The starting design is an 85-residue minibinder aimed at a Pseudomonas protein with a family 3 solute-binding domain.

Target sequence: MFQYLPLLACLLLAAPARAEQAQLQFYTEEYAPVSFLHNGIADGMASELVRALLQRLGETASIQVVPWSRGYHIVQNTPGTALFATIRNAEREPHFKWVGPIMLAQDAYYGLKGSGLKIDQPAQLHEVGPIAVPRNWFTYQELSAAGMPNLLGVTEPEQMFRMLRHGRVKLIVADNLSFYARGEAAQQVDSLGPEDVEVVYPYRSSEGYITFWPGTDDAVIRRWQAALDAMKADGSFSRIYQRWLPGAQEPR

Starting binder: GFFGDRDQEPAFEQFVDVLKANDSDALKDLFDEYGFNKRELDDLLYWFAIQWDKFTEEQQEILKKVFSLAGITEEEFEQALKEVK

Predicted complex (target, then binder):
């Protein structure tokens, strides 16, 4: 009997079982510092959380950084796939199974810390001079459609930050995560960190989740949710979250 | 944030409304106004590719032309269409 026949038989016997139990395939997007590609590896706060969950569950998976629309389509339609961080809303609810929340994004009107600007009612926002928002952000489109009279559209988010830092506008509209720059961007003269700004008036809060293909077994969802809940209870969630986003409010 | 998971679908519908008017210059002007970086352009490309069969042949040709002018190669466009089938 050739030594190759036992090896070939083992491979043939194992292949069907491995195919039925194939690893989960995770997808995420470029949205630093939450998720991003670093030296060919998915990195960031959410990527680190998912890796920690995989370790607790004794599982392995791949994580790919792709265009959001691509990952979104794949996970709606492909068994064994998951996506993060997905904002949860009524329209999306039936298209996925949900584990989370793992991220809190807070859009607001930001001013420089110590500006003394006080806004108690929305109408007062019209009295502060131009409010800068990048034209390609959805917040610009919402505020424009609502008829905000002092909206100033800019082409690049960096222009908005420079204008705020140099006092050319008193307010910008951004999310809290925008102020956690990394690497070379954090060293720019005109960069703004979370300690440089304050919320002057709220806009919208959104929570991000891990979303699974809708046909995923509910037992898998319960295991992943239980592991996440355990990380939140023992402080390891907060340790990862605060290392990436120092001072940020965490999702419940 | 505009791009990524946050509320991007309503923003992209503006581009569909312009496309349905069959005005390639207006669509190009809208692309130029937004000033997409490569990541944003790739995301918009896949969003249109997922919906490809909803567009007329004329609209499909307008999309190919405008994305080409924005820097998306024919190979990249065809790959996106293949991947979403």
């Amino acid at each position: 009997m050739f030594q190759y026949l036992p090896l070939l038989a083992c491979l043939l016997l194992a292949a069907p079982a491995r195919a039925e139990q194939a690893q989960l395939q995770f997808y995420t997007e470029e949205y630093a510092p939450v998720s991003f590609l670093h030296n060919g590896i998915a990195d960031g706060m959410a990527s680190e959380l998912v890796r920690a969950l995989l370790q607790r569950l004794g599982e392995t998976a791949s994580i790919q950084v792709v265009p959001w629309s691509r990952g979104y389509h794949i996970v709606q339609n492909t068994p064994g796939t998951a996506l993060f961080a997905t904002i949860r809303n009524a329209e999306r609810e039936p298209h996925f199974k949900w584990v989370g929340p793992i991220m809190l994004a807070q859009d607001a009107y930001y001013g420089l810390k110590g500006s003394g600007l006080k806004i108690d009612q929305p109408a007062q926002l019209h009295e502060v001079g131009p409010i800068a928002v990048p034209r390609n952000w959805f917040t610009y489109q919402e505020l424009s459609a609502a008829g905000m009279p002092n909206l100033l559209g800019v082409t690049e988010p960096e222009q908005m930050f420079r204008m705020l830092r140099h006092g050319r506008v008193k307010l910008i509209v951004a999310d809290n995560l925008s102020f956690y720059a990394r690497g070379e961007a954090a060293q720019q003269v005109d960069s703004l960190g979370p300690e440089d700004v304050e919320v002057v008036y709220p806009y919208r809060s959104s929570e991000g989740y891990i979303t699974f293909w809708p046909g995923t077994d509910d037992a898998v969802i319960r295991r992943w949710q239980a592991a996440l809940d355990a990380m939140k209870a023992d402080g390891s969630f907060s340790r990862i979250y605060q290392r990436w986003l120092p001072g940020a409010q965490e999702p419940r | 944030g505009f791009f990524g998971d946050r509320d991007q679908e309503p923003a992209f519908e503006q581009f569909v409304d312009v496309l349905k008017a069959n005005d390639s210059d207006a669509l190009k002007d809208l692309f130029d106004e937004y000033g997409f970086n490569k990541r944003e352009l790739d995301d918009l490309l896949y969003w249109f590719a997922i919906q490809w069969d909803k567009f007329t042949e004329e609209q499909q040709e307008i999309l190919k032309k405008v994305f080409s002018l924005a820097g998306i190669t024919e190979e990249e466009f065809e790959q996106a269409l293949k991947e979403v089938k």

Every structure and outcome here is a computed prediction, and none has been measured in a laboratory.

The binder's opening loop places Asp5 against target Trp68, Ile87 and Arg92, while its Arg6 forms salt bridges with target Asp107 and Asp175. In the second helix, binder Tyr34 rests on target Asn136. The third helix lies along target Pro67, Ser69, Arg70 and His73, and the binder's far end also reaches the last two. Each round edits the current lead, which at first is this design.

## Round 1: position 34

As far as predicted binding goes, tyrosine 34 to glutamate is detrimental. Binder Tyr34 lies against target Asn136 and hydrogen bonds to Gln141, whereas the glutamate version cannot be placed on the target with confidence. A flexible, charged side chain is probably a poor substitute for the ring's broad surface. The starting design remains the current lead.

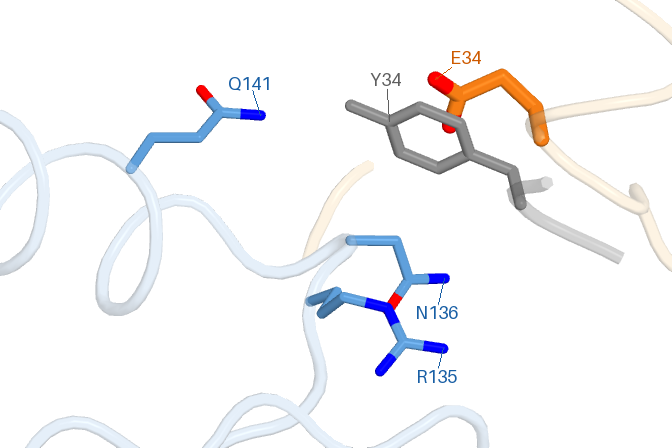
Tyrosine 34 to glutamate near target Arg135, Asn136 and Gln141, with the old side chain gray, the new one orange and target residues blue. Throughout, dashed lines are the polar contacts of just the one model drawn; the discussion ignores those that don't recur across predictions.

## Round 2: position 12

Here is the call for phenylalanine 12 to tyrosine: predicted binding is essentially flat. In the first helix, binder Phe12 only grazes target Ser69, and tyrosine finds no lasting partner. The binder shifts, gaining a hydrogen bond from its Asp43 to the target Trp68 backbone but losing others, along with its Arg6 salt bridge to target Asp107. These changes may offset each other. The edit is not kept.

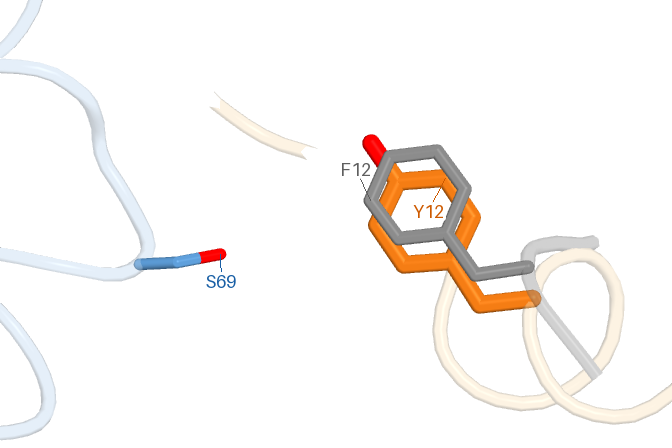
Phenylalanine 12 to tyrosine, beside target Ser69.

## Round 3: positions 3 and 34

Phenylalanine 3 to arginine, with tyrosine 34 to phenylalanine, renders the binder more potent in the prediction. Binder Phe3 hardly reaches the target, but Arg3 nestles against target Tyr31 and Trp137 and forms salt bridges with Asp107 and Asp175. Binder Phe34 stays on target Asn136, giving up the hydrogen bond to Gln141. Binder Gly1 and Asp7 also gain contacts with target Trp137.

Arginine's long, positive side chain looks well matched to this aromatic and acidic site, though the round cannot separate the two edits. Both enter the current lead.

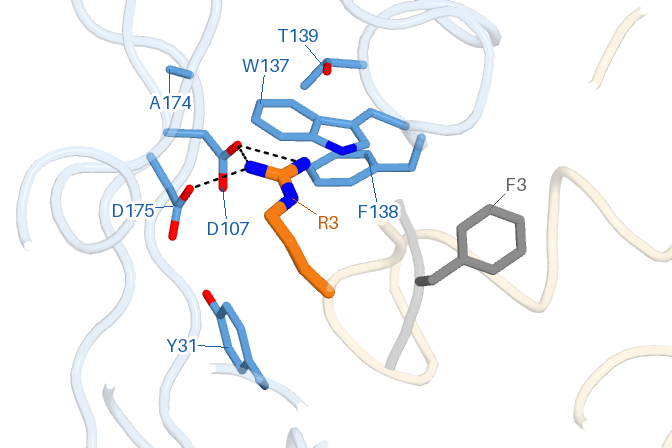
Phenylalanine 3 to arginine, among target Tyr31, Asp107, Trp137 and Asp175.

## Round 4: positions 1 and 11

For expected binding, glycine 1 to glutamine with alanine 11 to asparagine is strongly detrimental. Binder Gly1 hydrogen bonds through its backbone to target Trp137, and binder Ala11 just brushes target Asn136 and Gln141. After the edits, no reliable placement emerges. Either larger side chain might crowd the interface, but the cause is unresolved. Neither is kept.

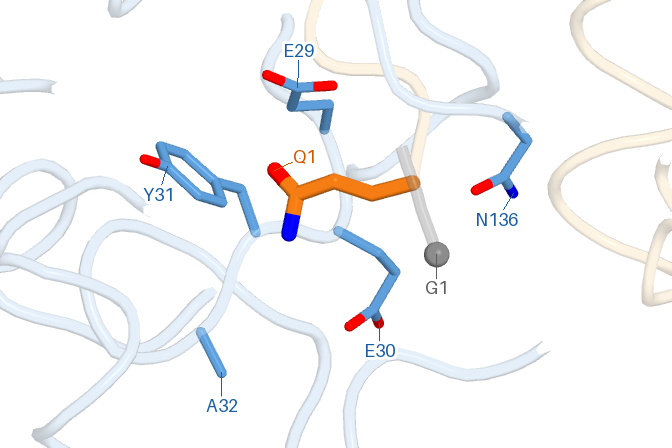
Glycine 1 to glutamine, near target Glu29, Glu30, Tyr31 and Asn136.

## Round 5: positions 3 and 83

The call for arginine 3 to valine with glutamate 83 to valine is that predicted binding is far down. Valine cannot reproduce the salt bridges from binder Arg3 to target Asp107 and Asp175, or from binder Glu83, in the last helix, to target Arg70. The complex is no longer modelled with confidence, plausibly because charge pairing disappears at both ends of the binder. The current lead stands.

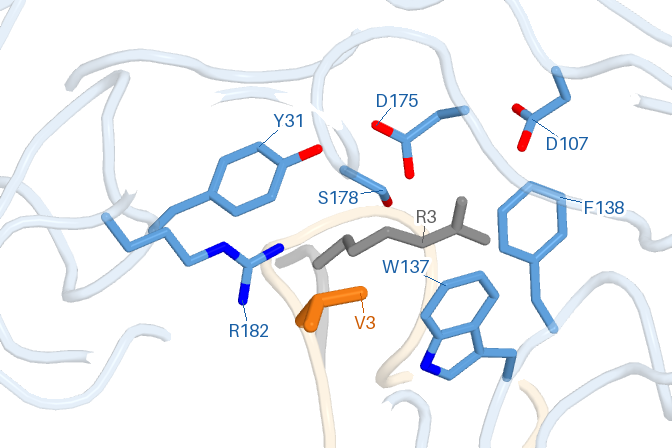
Arginine 3 to valine, with target Tyr31, Asp107, Trp137 and Asp175.

## Round 6: position 5

Aspartate 5 to asparagine makes the binder much more potent, as modelled. Binder Asp5 sits on target Trp68 and forms a salt bridge with Arg92. Asn5 keeps the Trp68 contact and hydrogen bonds to target Glu29, Arg92 and the backbone of Ala85 and Ile87.

An amide can both donate and accept hydrogen bonds, while a charged aspartate only accepts them. That versatility, without a negative charge near target Glu29, probably outweighs the lost salt bridge. Asn5 joins the current lead.

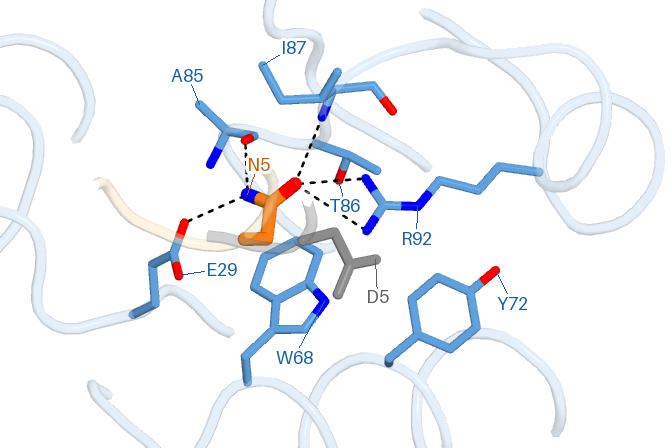
Aspartate 5 to asparagine, surrounded by target Glu29, Trp68, Ala85, Ile87 and Arg92.

## Round 7: positions 3 and 9

Where computed binding is concerned, arginine 3 to phenylalanine with glutamate 9 to aspartate is detrimental. Binder Phe3 settles on target Asn136, Trp137, Phe138 and Gln141, without arginine's salt bridges. Binder Asp9 loses the pairing that Glu9 has with target Arg92 and lies near the like-charged Glu91. The binder shifts, and its new packing apparently fails to repay the lost charge interactions. Both edits are dropped.

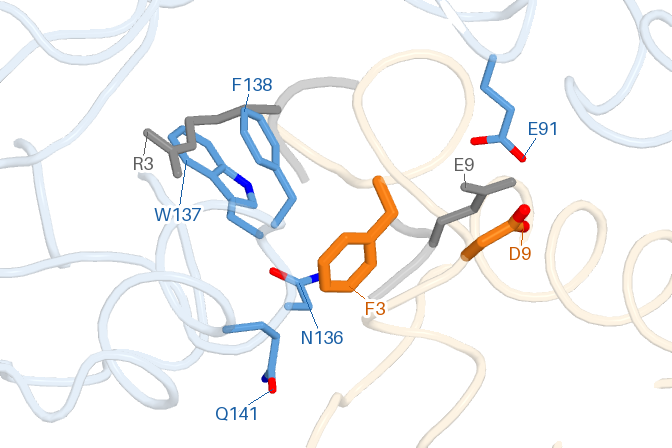
Arginine 3 to phenylalanine and glutamate 9 to aspartate near target Glu91, Asn136, Trp137, Phe138 and Gln141, with the old binder laid onto the new pose.

## Round 8: positions 6 and 12

For arginine 6 to lysine with phenylalanine 12 to threonine, the call is that predicted binding falls sharply. Binder Arg6 lies against target Ile87 and Phe138 and pairs with Asp107 and Asp175. Lys6 retains only the Phe138 contact, and the binder moves. Positive charge alone may be insufficient here, although binder Thr12, with no stable target contact, could also disturb its helix. Neither edit is kept.

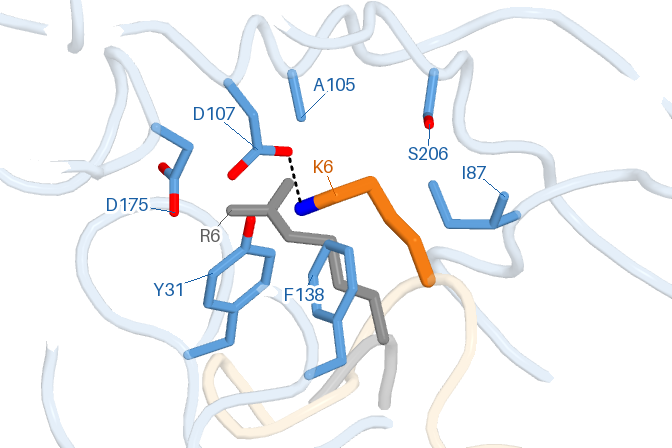
Arginine 6 to lysine, among target Ile87, Asp107, Phe138 and Asp175.

## Round 9: positions 7 and 43

Aspartate 7 to asparagine with aspartate 43 to tryptophan leaves the binder far less potent in the prediction. Binder Asp7 touches target Trp137 and hydrogen bonds to the Phe138 backbone, while binder Asp43 rests on target Pro67. The edited design has no dependable placement. Tryptophan may be too bulky for this face of the third helix, but either edit could be responsible. The current lead is unchanged.

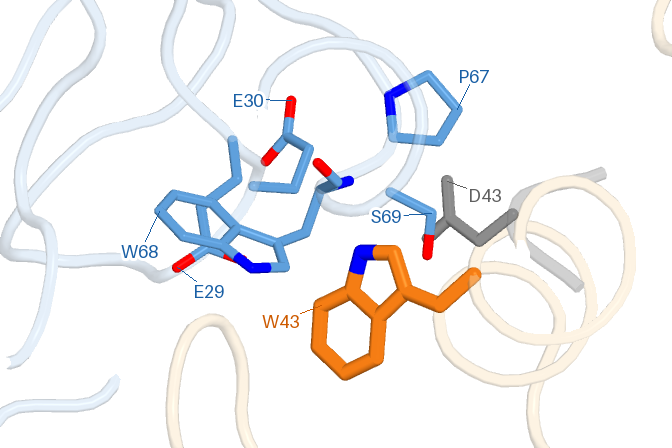
Aspartate 43 to tryptophan, beside target Pro67, Trp68 and Ser69.

## Round 10: position 3

As far as modelled binding goes, arginine 3 to lysine is detrimental. Binder Lys3 still lies on target Tyr31 and Trp137, adds Phe138 and pairs with Asp107, but loses arginine's hold on Asp175. Arginine's broad guanidinium group seems better able to span the two aspartates than lysine's compact amine. Arg3 stays.

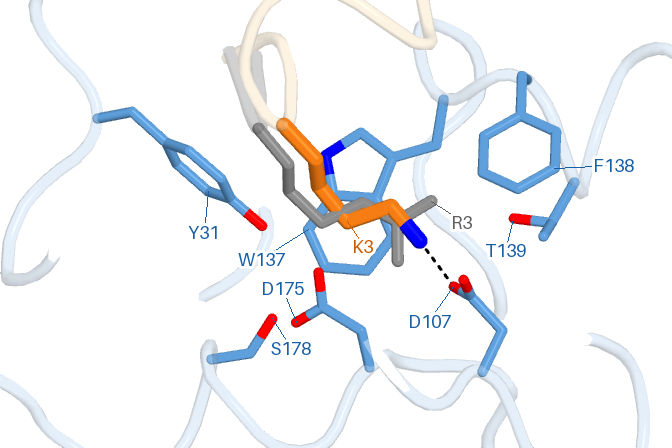
Arginine 3 to lysine, with target Tyr31, Asp107, Trp137, Phe138 and Asp175.

## Round 11: positions 5 and 47

Here is the call for asparagine 5 to aspartate with tryptophan 47 to phenylalanine: expected binding is far down. Binder Asp5 regains the salt bridge to target Arg92, but loses the hydrogen bonds to Glu29 and Ala85 and brings a like charge near Glu29. Binder Phe47 only skims target Ser69, where Trp47 makes firm contact. Round 6 suggests that the aspartate explains much of the loss. Both edits are discarded.

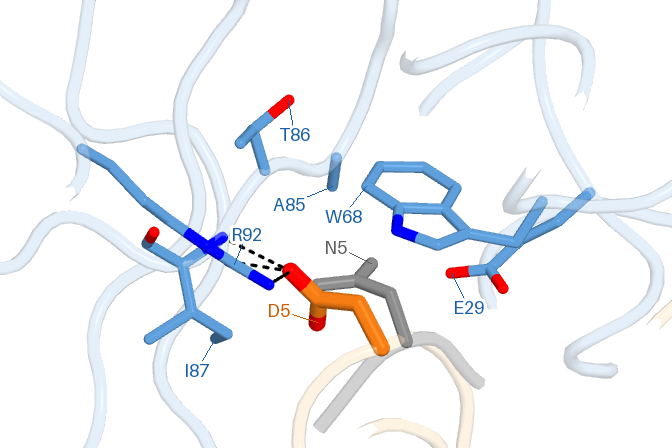
Asparagine 5 to aspartate, among target Glu29, Trp68, Ala85, Ile87 and Arg92.

## Round 12: position 5

Asparagine 5 to phenylalanine renders the binder much less potent, by prediction. The ring lodges against target Tyr31, Ile87, Met103 and Ala105, abandoning asparagine's hydrogen bonds. Binder Gly1 and Asp7 also lose contacts with target Trp137. Hydrophobic packing seems unable to replace the polar network that positions this loop. Asn5 stays.

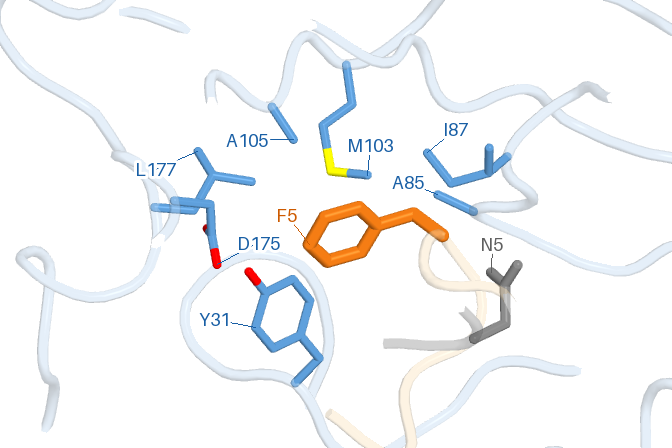
Asparagine 5 to phenylalanine near target Tyr31, Ile87, Met103 and Ala105, with the old binder laid onto the new pose.

## Round 13: positions 6 and 83

In terms of predicted binding, arginine 6 to histidine with glutamate 83 to aspartate is detrimental. Binder His6 touches target Phe138 and hydrogen bonds to Asp107 and Arg92, but lacks arginine's salt bridges. Binder Asp83 preserves the pairing with target Arg70, so the shorter, mostly uncharged histidine is the likelier cause. The pair is not kept.

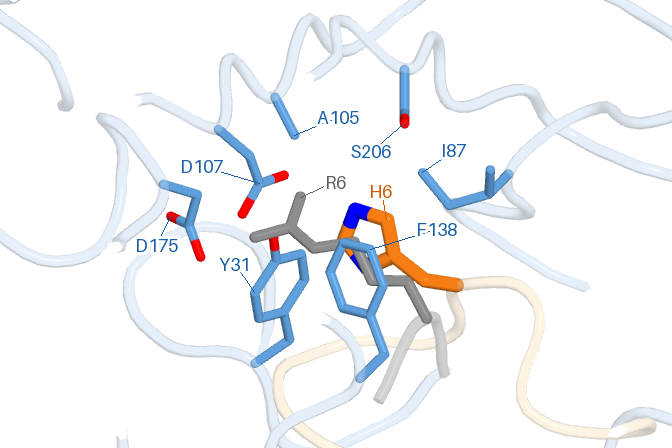
Arginine 6 to histidine, with target Ile87, Asp107, Phe138 and Asp175.

## Round 14: positions 10 and 83

The call for proline 10 to valine with glutamate 83 to aspartate is that predicted binding is up. Binder Pro10 rests on target Phe138, and Val10 extends that contact to Gln141. Binder Asp83 keeps the salt bridge to target Arg70 and also packs against it. A snugger fit at either site could help, and neither edit is tested alone. Both enter the current lead.

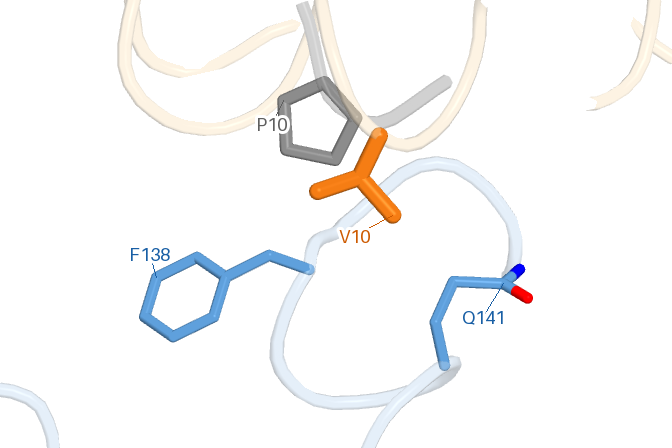
Proline 10 to valine, against target Phe138 and Gln141.

## Round 15: position 6

Arginine 6 to isoleucine makes the binder far less potent, as computed. Binder Ile6 touches target Tyr31 and Ile87, but loses arginine's hydrogen bond to Tyr31, its contact with Phe138 and its salt bridges to Asp107 and Asp175. A short hydrocarbon probably leaves those acids poorly compensated. Arg6 stays.

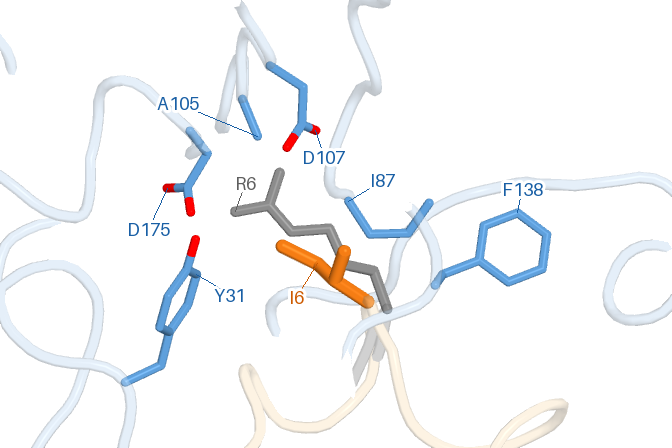
Arginine 6 to isoleucine, among target Tyr31, Ile87, Asp107, Phe138 and Asp175.

## Round 16: positions 3 and 6

For modelled binding, arginine 3 to phenylalanine with arginine 6 to alanine is strongly detrimental. Binder Phe3 only grazes target Trp137, while binder Ala6 touches target Ile87 and makes a backbone hydrogen bond to Asn89. Neither pairs with target Asp107 or Asp175, and the binder shifts, suggesting that the arginines help hold it in place. The current lead stands.

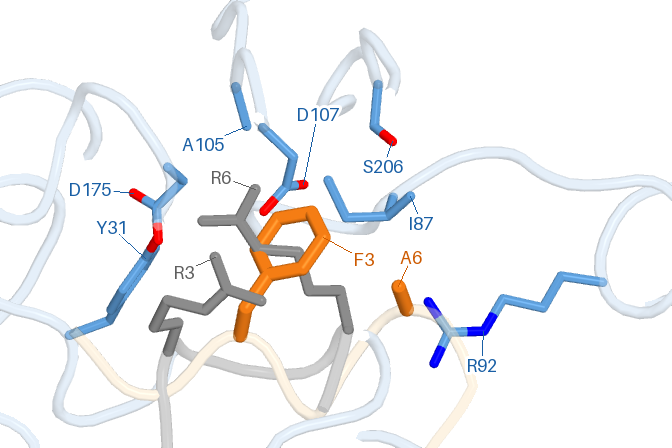
Arginine 3 to phenylalanine and arginine 6 to alanine, near target Tyr31, Ile87, Asp107 and Asp175.

## Round 17: position 6

Here is the call for arginine 6 to glutamine: predicted binding is far down. Of arginine's contacts, binder Gln6 keeps only the packing on target Ile87. Although polar, glutamine appears to lack the reach and charge needed for target Asp107 and Asp175. The edit is not kept.

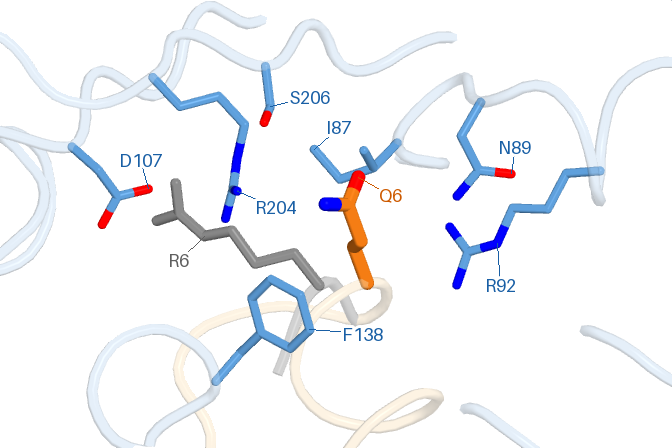
Arginine 6 to glutamine, with target Ile87, Asp107 and Phe138.

## What the target wants

The best design overall comes from round 14 and carries Arg3, Asn5, Val10, Phe34 and Asp83. Its interface is modelled with confidence, and it is predicted to bind far better than the start.

Final binder: GFRGNRDQEVAFEQFVDVLKANDSDALKDLFDEFGFNKRELDDLLYWFAIQWDKFTEEQQEILKKVFSLAGITEEEFEQALKDVK

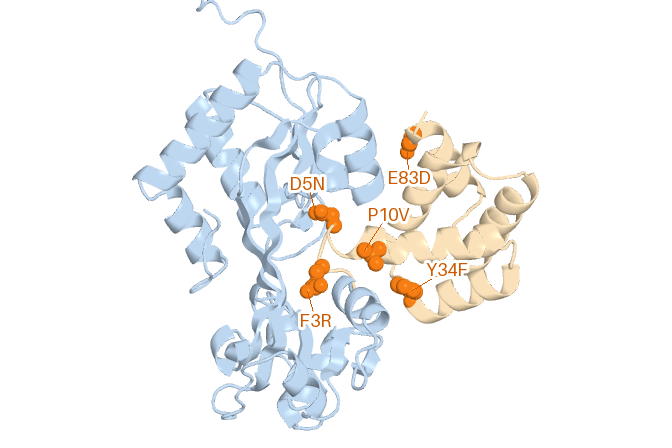
The whole final complex, with the target pale blue, the binder pale orange and side chains that differ from the start as orange spheres.

The predictions favor an opening loop with arginines at binder positions 3 and 6, each pairing with target Asp107 and Asp175 while lying against aromatic rings. Between them, position 5 favors asparagine, whose neutral amide links target Glu29, Arg92 and nearby backbone.

With less certainty, they favor valine at binder position 10 against target Phe138, an aromatic ring at 34 on target Asn136, and an acid at 83 facing target Arg70. Binder Asp43, Tyr46 and Ile50 support the interface along target Pro67 to His73, though the last two are never varied.

The predictions argue against replacing either arginine, even with lysine, against aspartate or phenylalanine at binder position 5, and against glutamate at 34. Added bulk at binder positions 1, 11 and 43 is also suspect, although it appears only in paired edits.